Q: The target is an anti-sigma factor from Nocardia, with the sequence MGVRVPADHRHLTMLRGITETALLLAEFALDEVTDLQVAIDEVVTGLVDAAIDGSTIACDLTVDRGRVAVCVSGTAGTRDVIDRNGLGWHVIRTITGTPIANIGGFDIMSGGYPVSVEFVRETGDRSR

The starting minibinder is NAPLRDFLRAAEGGEEVMRRLARRPGITAEEHAAAVDEWEREMRRRARGRPGQLEAVRVVKRMMSLAKPEPQSFRHRADLLRRLAESVRRELA

Modelled complex:
């Protein structure tokens, strides 16, 4: 399932509610849901801050056999949207273990750089 | 590294706030928000506008604010903040 919102801080509360509900319906424990929400929120906030005007943020959750794959994507105005040495990335790594960030080349059609952050968690899996 | 030390201080302070709230059953949403706001005001007073400190405060404030106002949730968030502090200490070593 997926959620698309304008790249705007005003929509983050709705995104949090939708993703919380999806994770609870996938039978993640409440503690796991609240950790994942922190990670998702940190990614989304970073992408919104770097987003080009008029773009969208997509958050896609794929649940399969006690596992969730999360992909958050958007269009950034600069290649420097993900700071792997930054405080936000430390938060994301601590919660998810092995997050993957992808930043593409400039896309003429969108007018910006496509960016995504992906991670996988299994139910009952604790941060290593 | 000054930004990582700023984050370490913020995470340690946030852990203490979350553990304090966890010791009291019946904390309301208003009391939760007030404790986070009080912590933020104190941290910003000490920061004197340093960019790394302001970012650390913003990140930790968000983590504390996303907790549910229940003792177990506060304890879990405190444990997460402790893990972050440990991760940062390893980076500084």
């Amino acid at each position: 399932m997926g959620v698309r919102v304008p790249a705007d801080h005003r929509h983050l509360t709705m995104l949090r509610g939708i993703t919380e509900t999806a994770l609870l319906l996938a039978e993640f424990a409440l503690d796991e849901v609240t950790d994942l929400q922190v990670a998702i929120d940190e990614v989304v906030t970073g992408l919104v801050d770097a987003a080009i005007d008029g773009s969208t943020i997509a958050c896609d959750l794929t649940v399969d056999r006690g596992r969730v794959a999360v992909c958050v994507s958007g269009t950034a105005g600069t290649r420097d949207v993900i700071d792997r040495n930054g405080l936000g990335w430390h938060v994301i790594r601590t919660i998810t273990g092995t997050p993957i960030a992808n930043i593409g080349g400039f896309d003429i059609m969108s007018g910006g750089y496509p960016v995504s952050v992906e991670f996988v968690r299994e139910t009952g899996d604790r941060s290593r | 590294n000054a930004p990582l030390r700023d984050f370490l201080r913020a995470a340690e302070g946030g852990e203490e706030v979350m553990r304090r709230l966890a010791r009291r059953p019946g904390i309301t949403a208003e009391e939760h928000a007030a404790a986070v706001d009080e912590w933020e005001r104190e941290m910003r007073r000490r920061a004197r506008g340093r960019p790394g400190q302001l970012e650390a405060v913003r990140v930790v404030k968000r983590m504390m604010s996303l907790a549910k106002p229940e003792p177990q949730s506060f304890r879990h968030r405190a444990d997460l903040l402790r893990r972050l502090a440990e991760s940062v200490r390893r980076e500084l070593a």

A: All structures and effects on binding here are computed, and none has been tested experimentally.

Q: What does R83A+L84F do in the binder's fourth helix?

A: It is far inferior by the score. In the starting design, Arg83 forms a salt bridge with target Asp35, and Leu84 rests against target Val91 and Thr94. The mutant has no reliably modeled placement on the target. Either the lost charge or the bulkier ring could be responsible, and the starting design remains the incumbent.

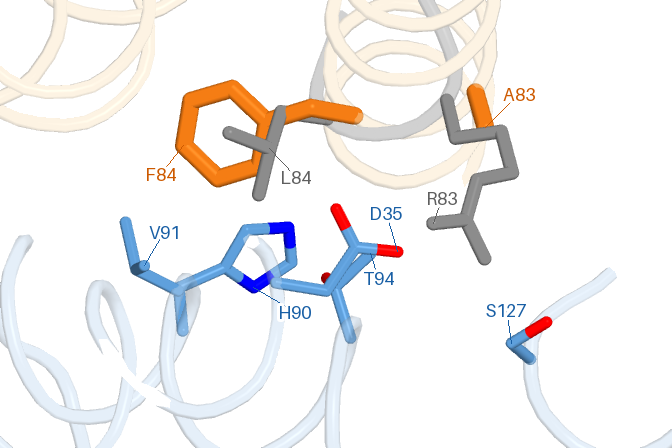
R83A+L84F is shown with target Asp35, His90, Val91, Thr94 and Ser127, with old side chains gray, new ones orange and target residues blue. Only one of the repeated predictions is pictured each time, with dashes for its possible hydrogen bonds; only those that persist from model to model count as bonds in the text.

Q: What about A56L+R77A?

A: The calculation strongly disfavors it. Binder Ala56, in helix 3, grazes target Leu87, while Arg77, in helix 4, hydrogen-bonds to the backbone of target Thr34. The mutant's docking is too uncertain to show which replacement does the damage.

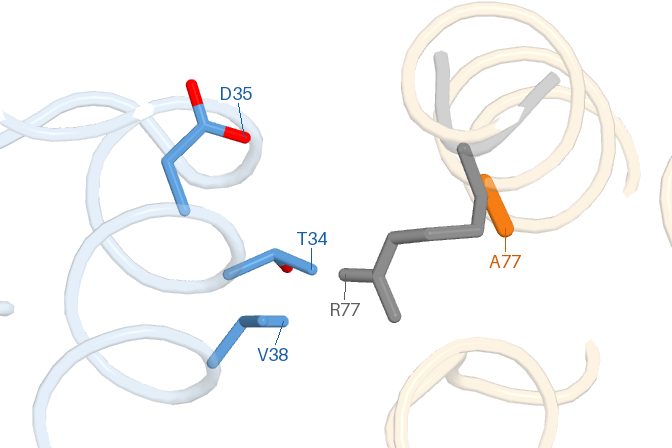
R77A is shown with target Thr34, Asp35 and Val38.

Q: How does H76D fare, in helix 4?

A: It comes out behind in the prediction. Binder His76 lies against target Asp31 and Asp35, hydrogen-bonding to Asp35 and to the backbone of Asp31. Aspartate keeps only the packing against Asp31, although binder Phe7 gains target Val91. A negative charge probably suits this acidic patch poorly.

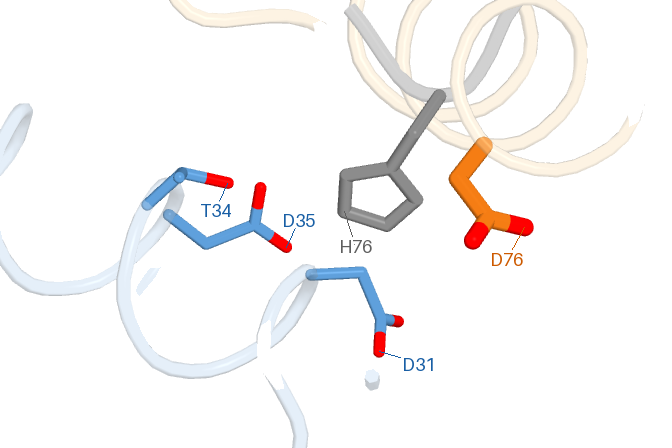
H76D is shown with target Asp31, Thr34 and Asp35.

Q: And D6F+H76D?

A: This too is inferior to the incumbent by the score. Binder position 6, in helix 1, has no lasting target contact with either side chain. Asp76 again lacks the histidine's hydrogen bonds, and its charge sits close to target Asp31, which supports the idea of repulsion.

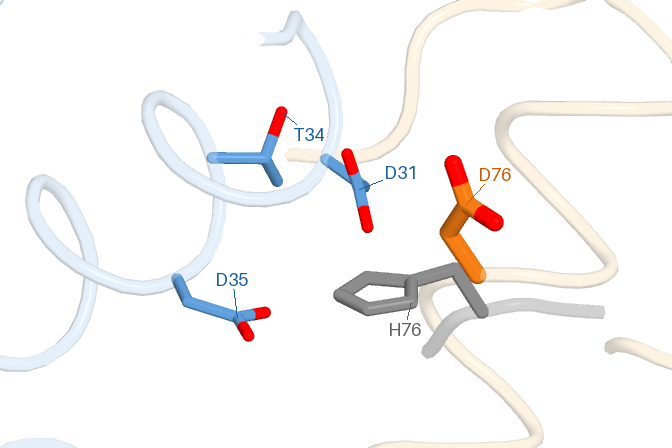
H76D appears beside target Asp31, Thr34 and Asp35.

Q: What happens with G52A+Q72R?

A: It is disfavored by the calculation. Binder position 52, in helix 3, only brushes target Leu87 as either glycine or alanine. In helix 4, Gln72 has a faint contact with target Asp31, while arginine finds no stable partner. These small differences do not explain the result.

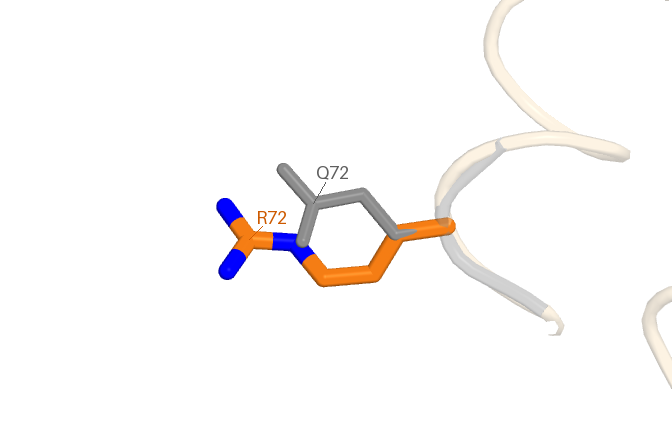
Q72R is shown with the old binder laid onto the new pose and no target residue near enough to draw.

Q: What does A56D do?

A: It is about level by the score, so the incumbent stays. Asp56 sits more fully against target Leu87 than alanine does, and binder Val59 gains packing against target Glu42 and Val91. Losses elsewhere, including the salt bridge from binder Arg62 to target Glu42, may offset those gains.

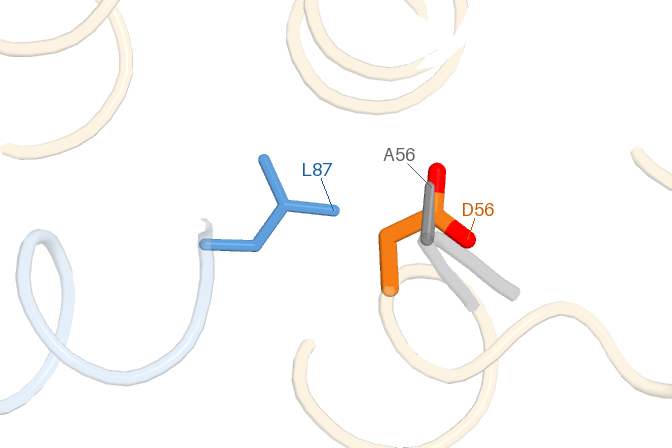
A56D is shown with target Leu87.

Q: And P3S+A56L?

A: The prediction puts it behind. In helix 1, serine gives up Pro3's light touch on target Leu87, while Leu56 now packs against that residue. Pairing two leucines is chemically reasonable, but binder Arg62 loses target Glu42 and binder Leu66 loses target Arg16. A56D has those losses without a penalty, so they are not a full explanation.

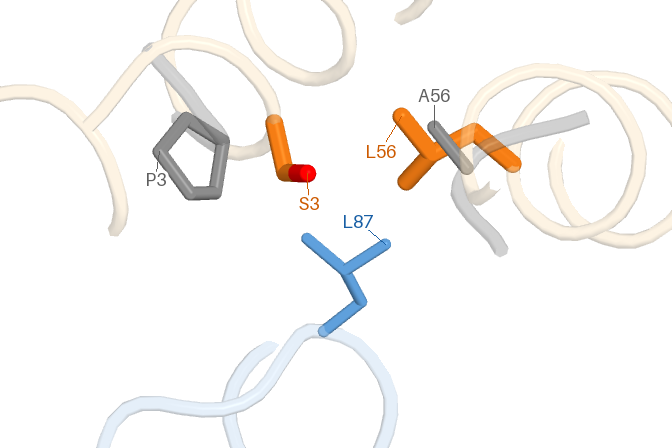
P3S+A56L is shown with target Leu87.

Q: How does L84P compare?

A: It is far inferior by the score. The binder's leucine covers target Val91 and Thr94, whereas the proline mutant yields no trustworthy complex. Proline has less hydrophobic reach and cannot donate a backbone hydrogen bond, so it probably both removes packing and disturbs helix 4.

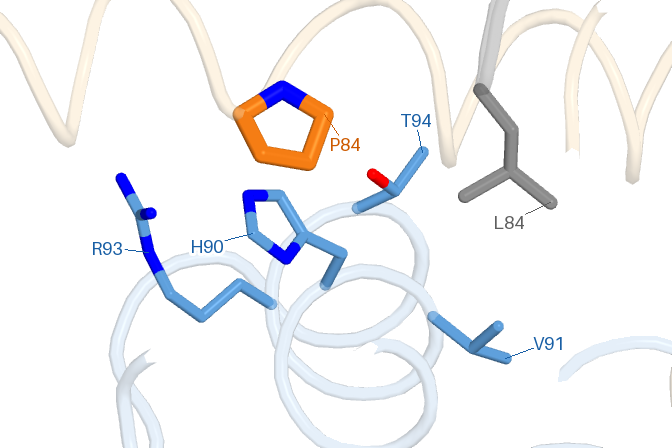
L84P is laid onto the earlier design's pose, with target His90, Val91, Arg93 and Thr94.

Q: What about H76K+L84Y?

A: That mutant comes out far behind in the prediction. Lys76 touches target Leu30 instead of pairing with the aspartates that histidine contacts. Tyr84 hydrogen-bonds to target Asp35 and meets Thr94 and Ile95, but leaves Val91, and binder Leu80 loses target Ile95. The ring may crowd a space suited to leucine, though neither replacement is isolated.

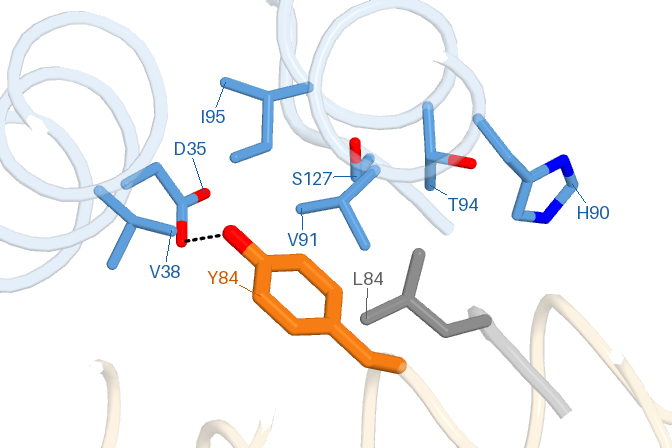
L84Y is shown with target Asp35, Val38, His90, Val91, Thr94, Ile95 and Ser127.

Q: How does F7V+H76Y fare?

A: It is strongly disfavored by the calculation. In helix 1, the smaller Val7 retains phenylalanine's contact with target Leu87. Tyr76 keeps both target aspartates and adds target Arg128, but lacks the backbone hydrogen bond to Asp31. Farther away, binder Leu66 loses target Arg16 and Asp41, and the binder's loop residue Lys68 loses its salt bridge to target Glu20. The pair may seat the binder less well.

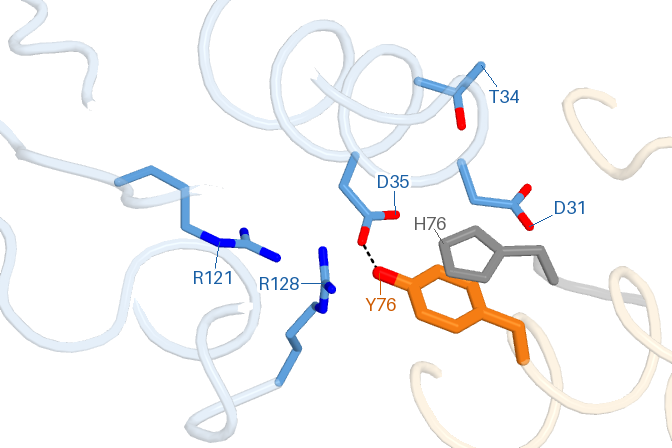
H76Y is shown with target Asp31, Thr34, Asp35, Arg121 and Arg128.

Q: And A35E+H76N?

A: The prediction is roughly a tie, and the incumbent stays. Binder position 35, in helix 2, makes no consistent target contact either way. Asn76 keeps only packing against target Asp31, while binder Phe7 gains target Val91 and binder Leu80 gains target Asp35. The histidine's hydrogen bonds thus seem dispensable, and since asparagine resembles an uncharged aspartate, charge is the likelier problem with H76D.

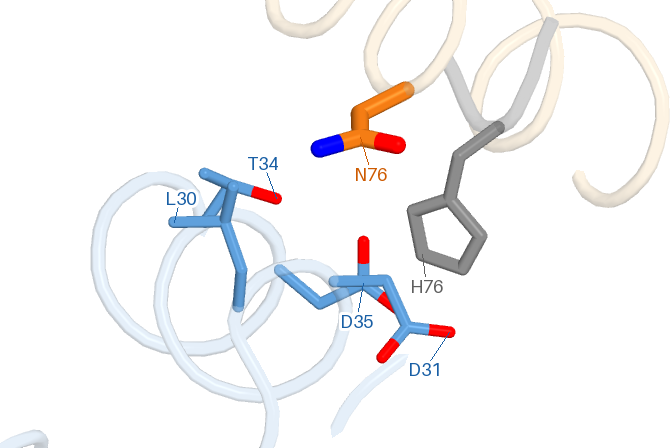
H76N is shown with target Leu30, Asp31, Thr34 and Asp35.

Q: What does E55R+H76A do?

A: It is superior by the score and becomes the incumbent. In helix 3, Arg55 only skims target Leu87, where glutamate packs against it. Ala76 trades the histidine's aspartate contacts for target Thr34. Binder Phe7, Gln72 and Arg77 gain packing against target Val91, Leu30 and Thr34, respectively. A small residue at 76 may let helix 4 settle better, but the credit belongs to the pair.

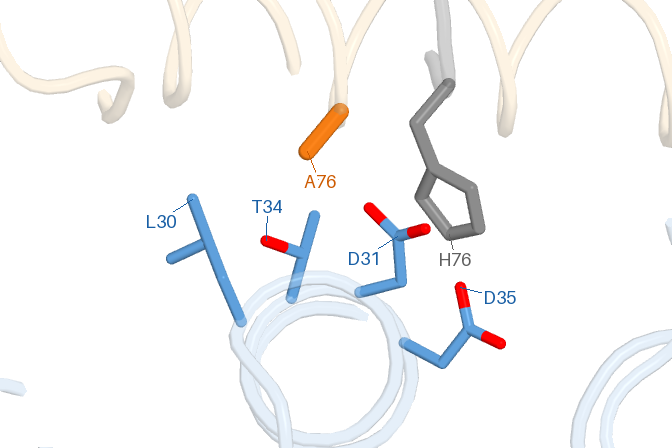
H76A is shown with target Leu30, Asp31, Thr34 and Asp35.

Q: On that background, what about V59I in helix 3?

A: The calculation favors it, and it is carried forward. Binder Val59 hardly reaches target Glu42 and Val91, whereas isoleucine packs against Glu42 and Leu87. This replacement comes alone, so the gain is its own. One extra carbon probably fills spare room while preserving the branched, hydrophobic character.

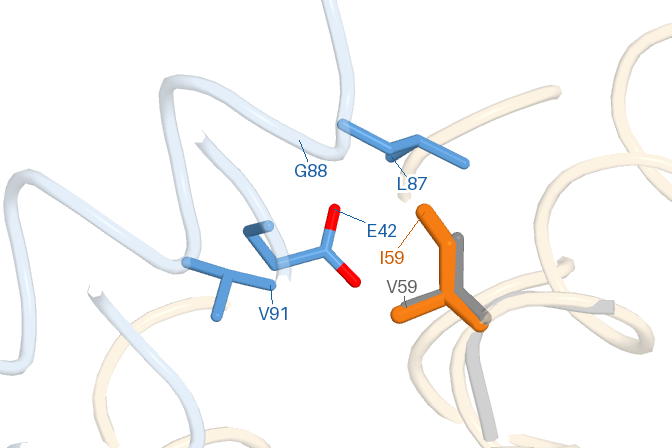
V59I is shown with target Glu42, Leu87, Gly88 and Val91.

Q: How does R62T+L80M compare?

A: It falls far behind the new incumbent in the prediction. Binder Arg62, in helix 3, forms salt bridges with target Asp41 and Glu42 and leans on Thr45, and threonine keeps none of this. In helix 4, Leu80 touches target Asp35, Val38 and Ile95, but methionine retains only Ile95. The binder also shifts on the target, and either replacement could contribute.

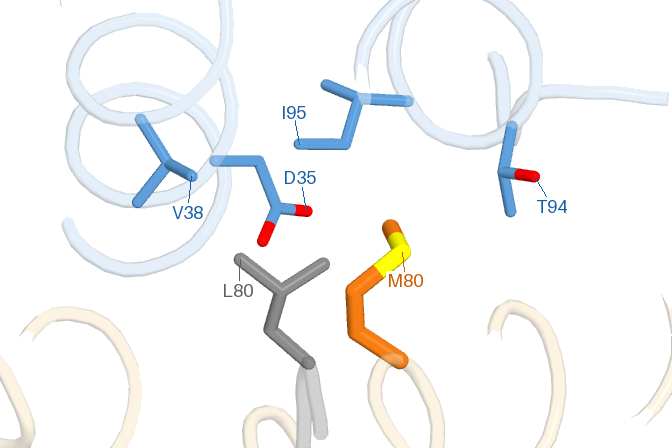
L80M is shown with target Asp35, Val38, Thr94 and Ile95.

Q: What happens with I59S+D79Y?

A: By the score it is much inferior. Ser59 hydrogen-bonds to target Glu42 but surrenders isoleucine's packing against Glu42 and Leu87. In helix 4, Asp79 has no regular target partner, and tyrosine merely grazes target Asp31 and Arg126. Lost hydrophobic bulk at 59 is the likelier cause, in keeping with V59I, though Tyr79 may share the blame.

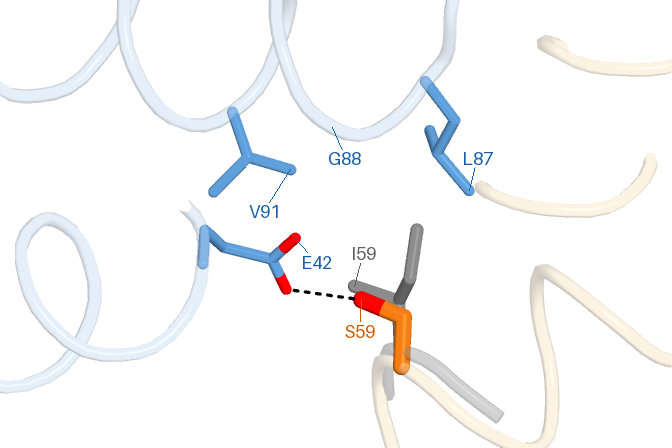
I59S is shown with target Glu42, Leu87, Gly88 and Val91.

Q: And F7I+R83D?

A: The calculation disfavors it heavily. In the incumbent, Phe7 spans target Leu87 and Val91, and Arg83 pairs with target Asp35 despite lying near target Arg121. No dependable arrangement emerges for the mutant. Aspartate at 83 might repel Asp35, and isoleucine might cover less surface than the ring, but their effects cannot be separated.

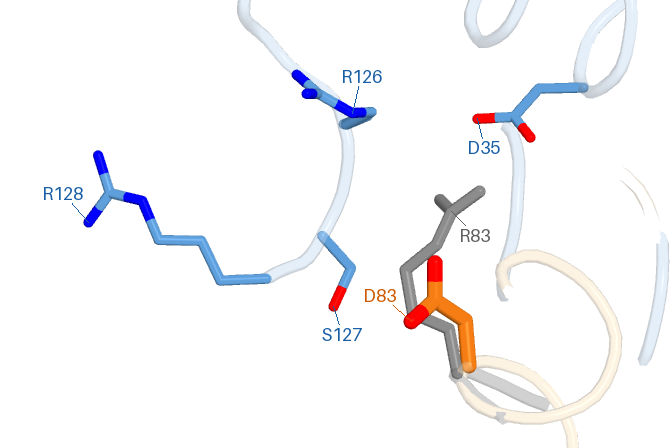
R83D is laid onto the earlier design's pose, with target Asp35, Arg126, Ser127 and Arg128.

Q: What about R62E+R77Y?

A: It is essentially even by the score, leaving the incumbent in place. Glu62 swaps the salt bridges to target Asp41 and Glu42 for an encounter between like charges. However, Tyr77 extends arginine's packing on target Thr34 to Val38, binder Leu66 gains target Val38 and Asp41, and binder Arg58 pairs with target Asp49. These gains may compensate for the charge reversal.

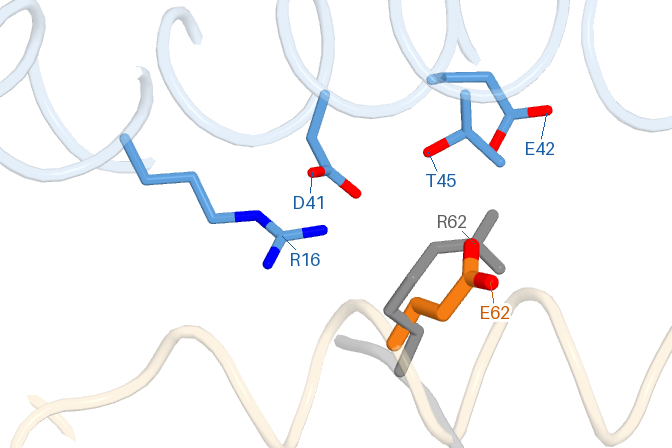
R62E is shown with target Arg16, Asp41, Glu42 and Thr45.

Q: How does L4A+L84A fare?

A: The prediction places it far behind. In helix 1, alanine loses Leu4's marginal contact with target Leu87. Ala84 still meets target Thr94 but no longer reaches Val91. Shortening residue 84 plausibly leaves that hydrophobic surface poorly covered, although the replacement at 4 may matter too.

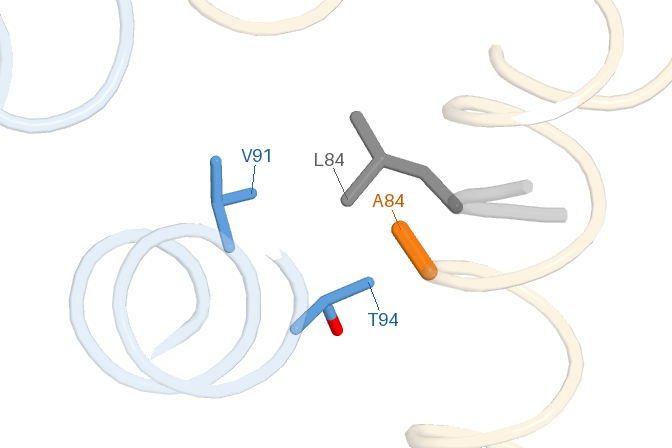
L84A is shown with target Val91 and Thr94.

Q: What does R55E+R77M do?

A: It comes out ahead in the prediction and becomes the incumbent. Position 55 returns to the starting glutamate and regains fuller contact with target Leu87. Met77 lies against target Thr34 and Val38, where arginine packs only against Thr34. Binder Leu66 gains target Val38 and Asp41, while binder Met63 loses target Val91. A flexible, nonpolar side chain probably suits the Val38 surface, but neither replacement is assessed alone.

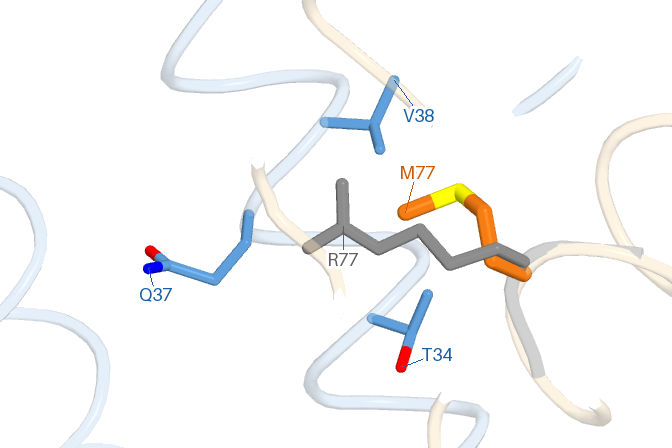
R77M is shown with target Thr34, Gln37 and Val38.

Q: Which design is best overall?

A: The one carrying V59I+H76A+R77M, which is far superior to the start by the score and has a confidently predicted interface. Its sequence is NAPLRDFLRAAEGGEEVMRRLARRPGITAEEHAAAVDEWEREMRRRARGRPGQLEAVRIVKRMMSLAKPEPQSFRAMADLLRRLAESVRRELA

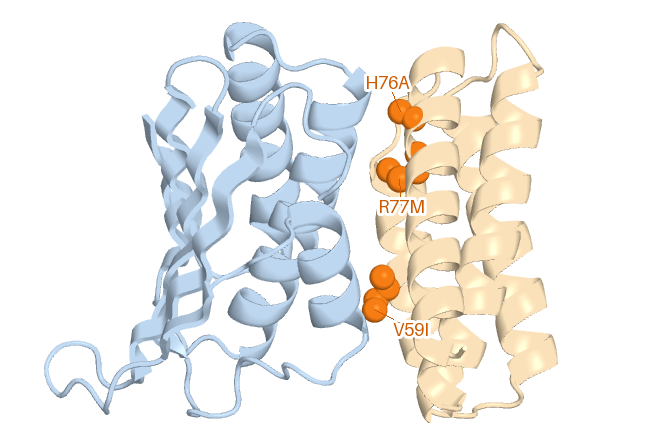
The final complex is shown with the target pale blue, the binder pale orange and the side chains that differ from the start as orange spheres.

Q: What does this target want from a binder?

A: The predictions favor well-fitted nonpolar side chains along two helical stretches of the target. Around target Leu87, Val91, Thr94 and Ile95, that means binder Phe7, Ile59, Leu80 and Leu84, with single replacements supporting only 59 and 84. Around target Thr34 and Val38, they favor a small, uncharged residue at binder position 76 and methionine at 77, with Met63 and Leu66 also covering Val38.

The favored design adds salt bridges from binder Arg62, Lys68 and Arg83 to target Glu42, Glu20 and Asp35, respectively, although Arg62 appears replaceable when other contacts improve.

The predictions argue against aspartate at binder position 76 and proline at 84. Less directly, through paired replacements, they discourage rings or alanine at 84, serine at 59, alanine at 77, shrinking Phe7 and removing the positive charge at 83. Overall, they seem to reward snug packing more than added hydrogen bonds.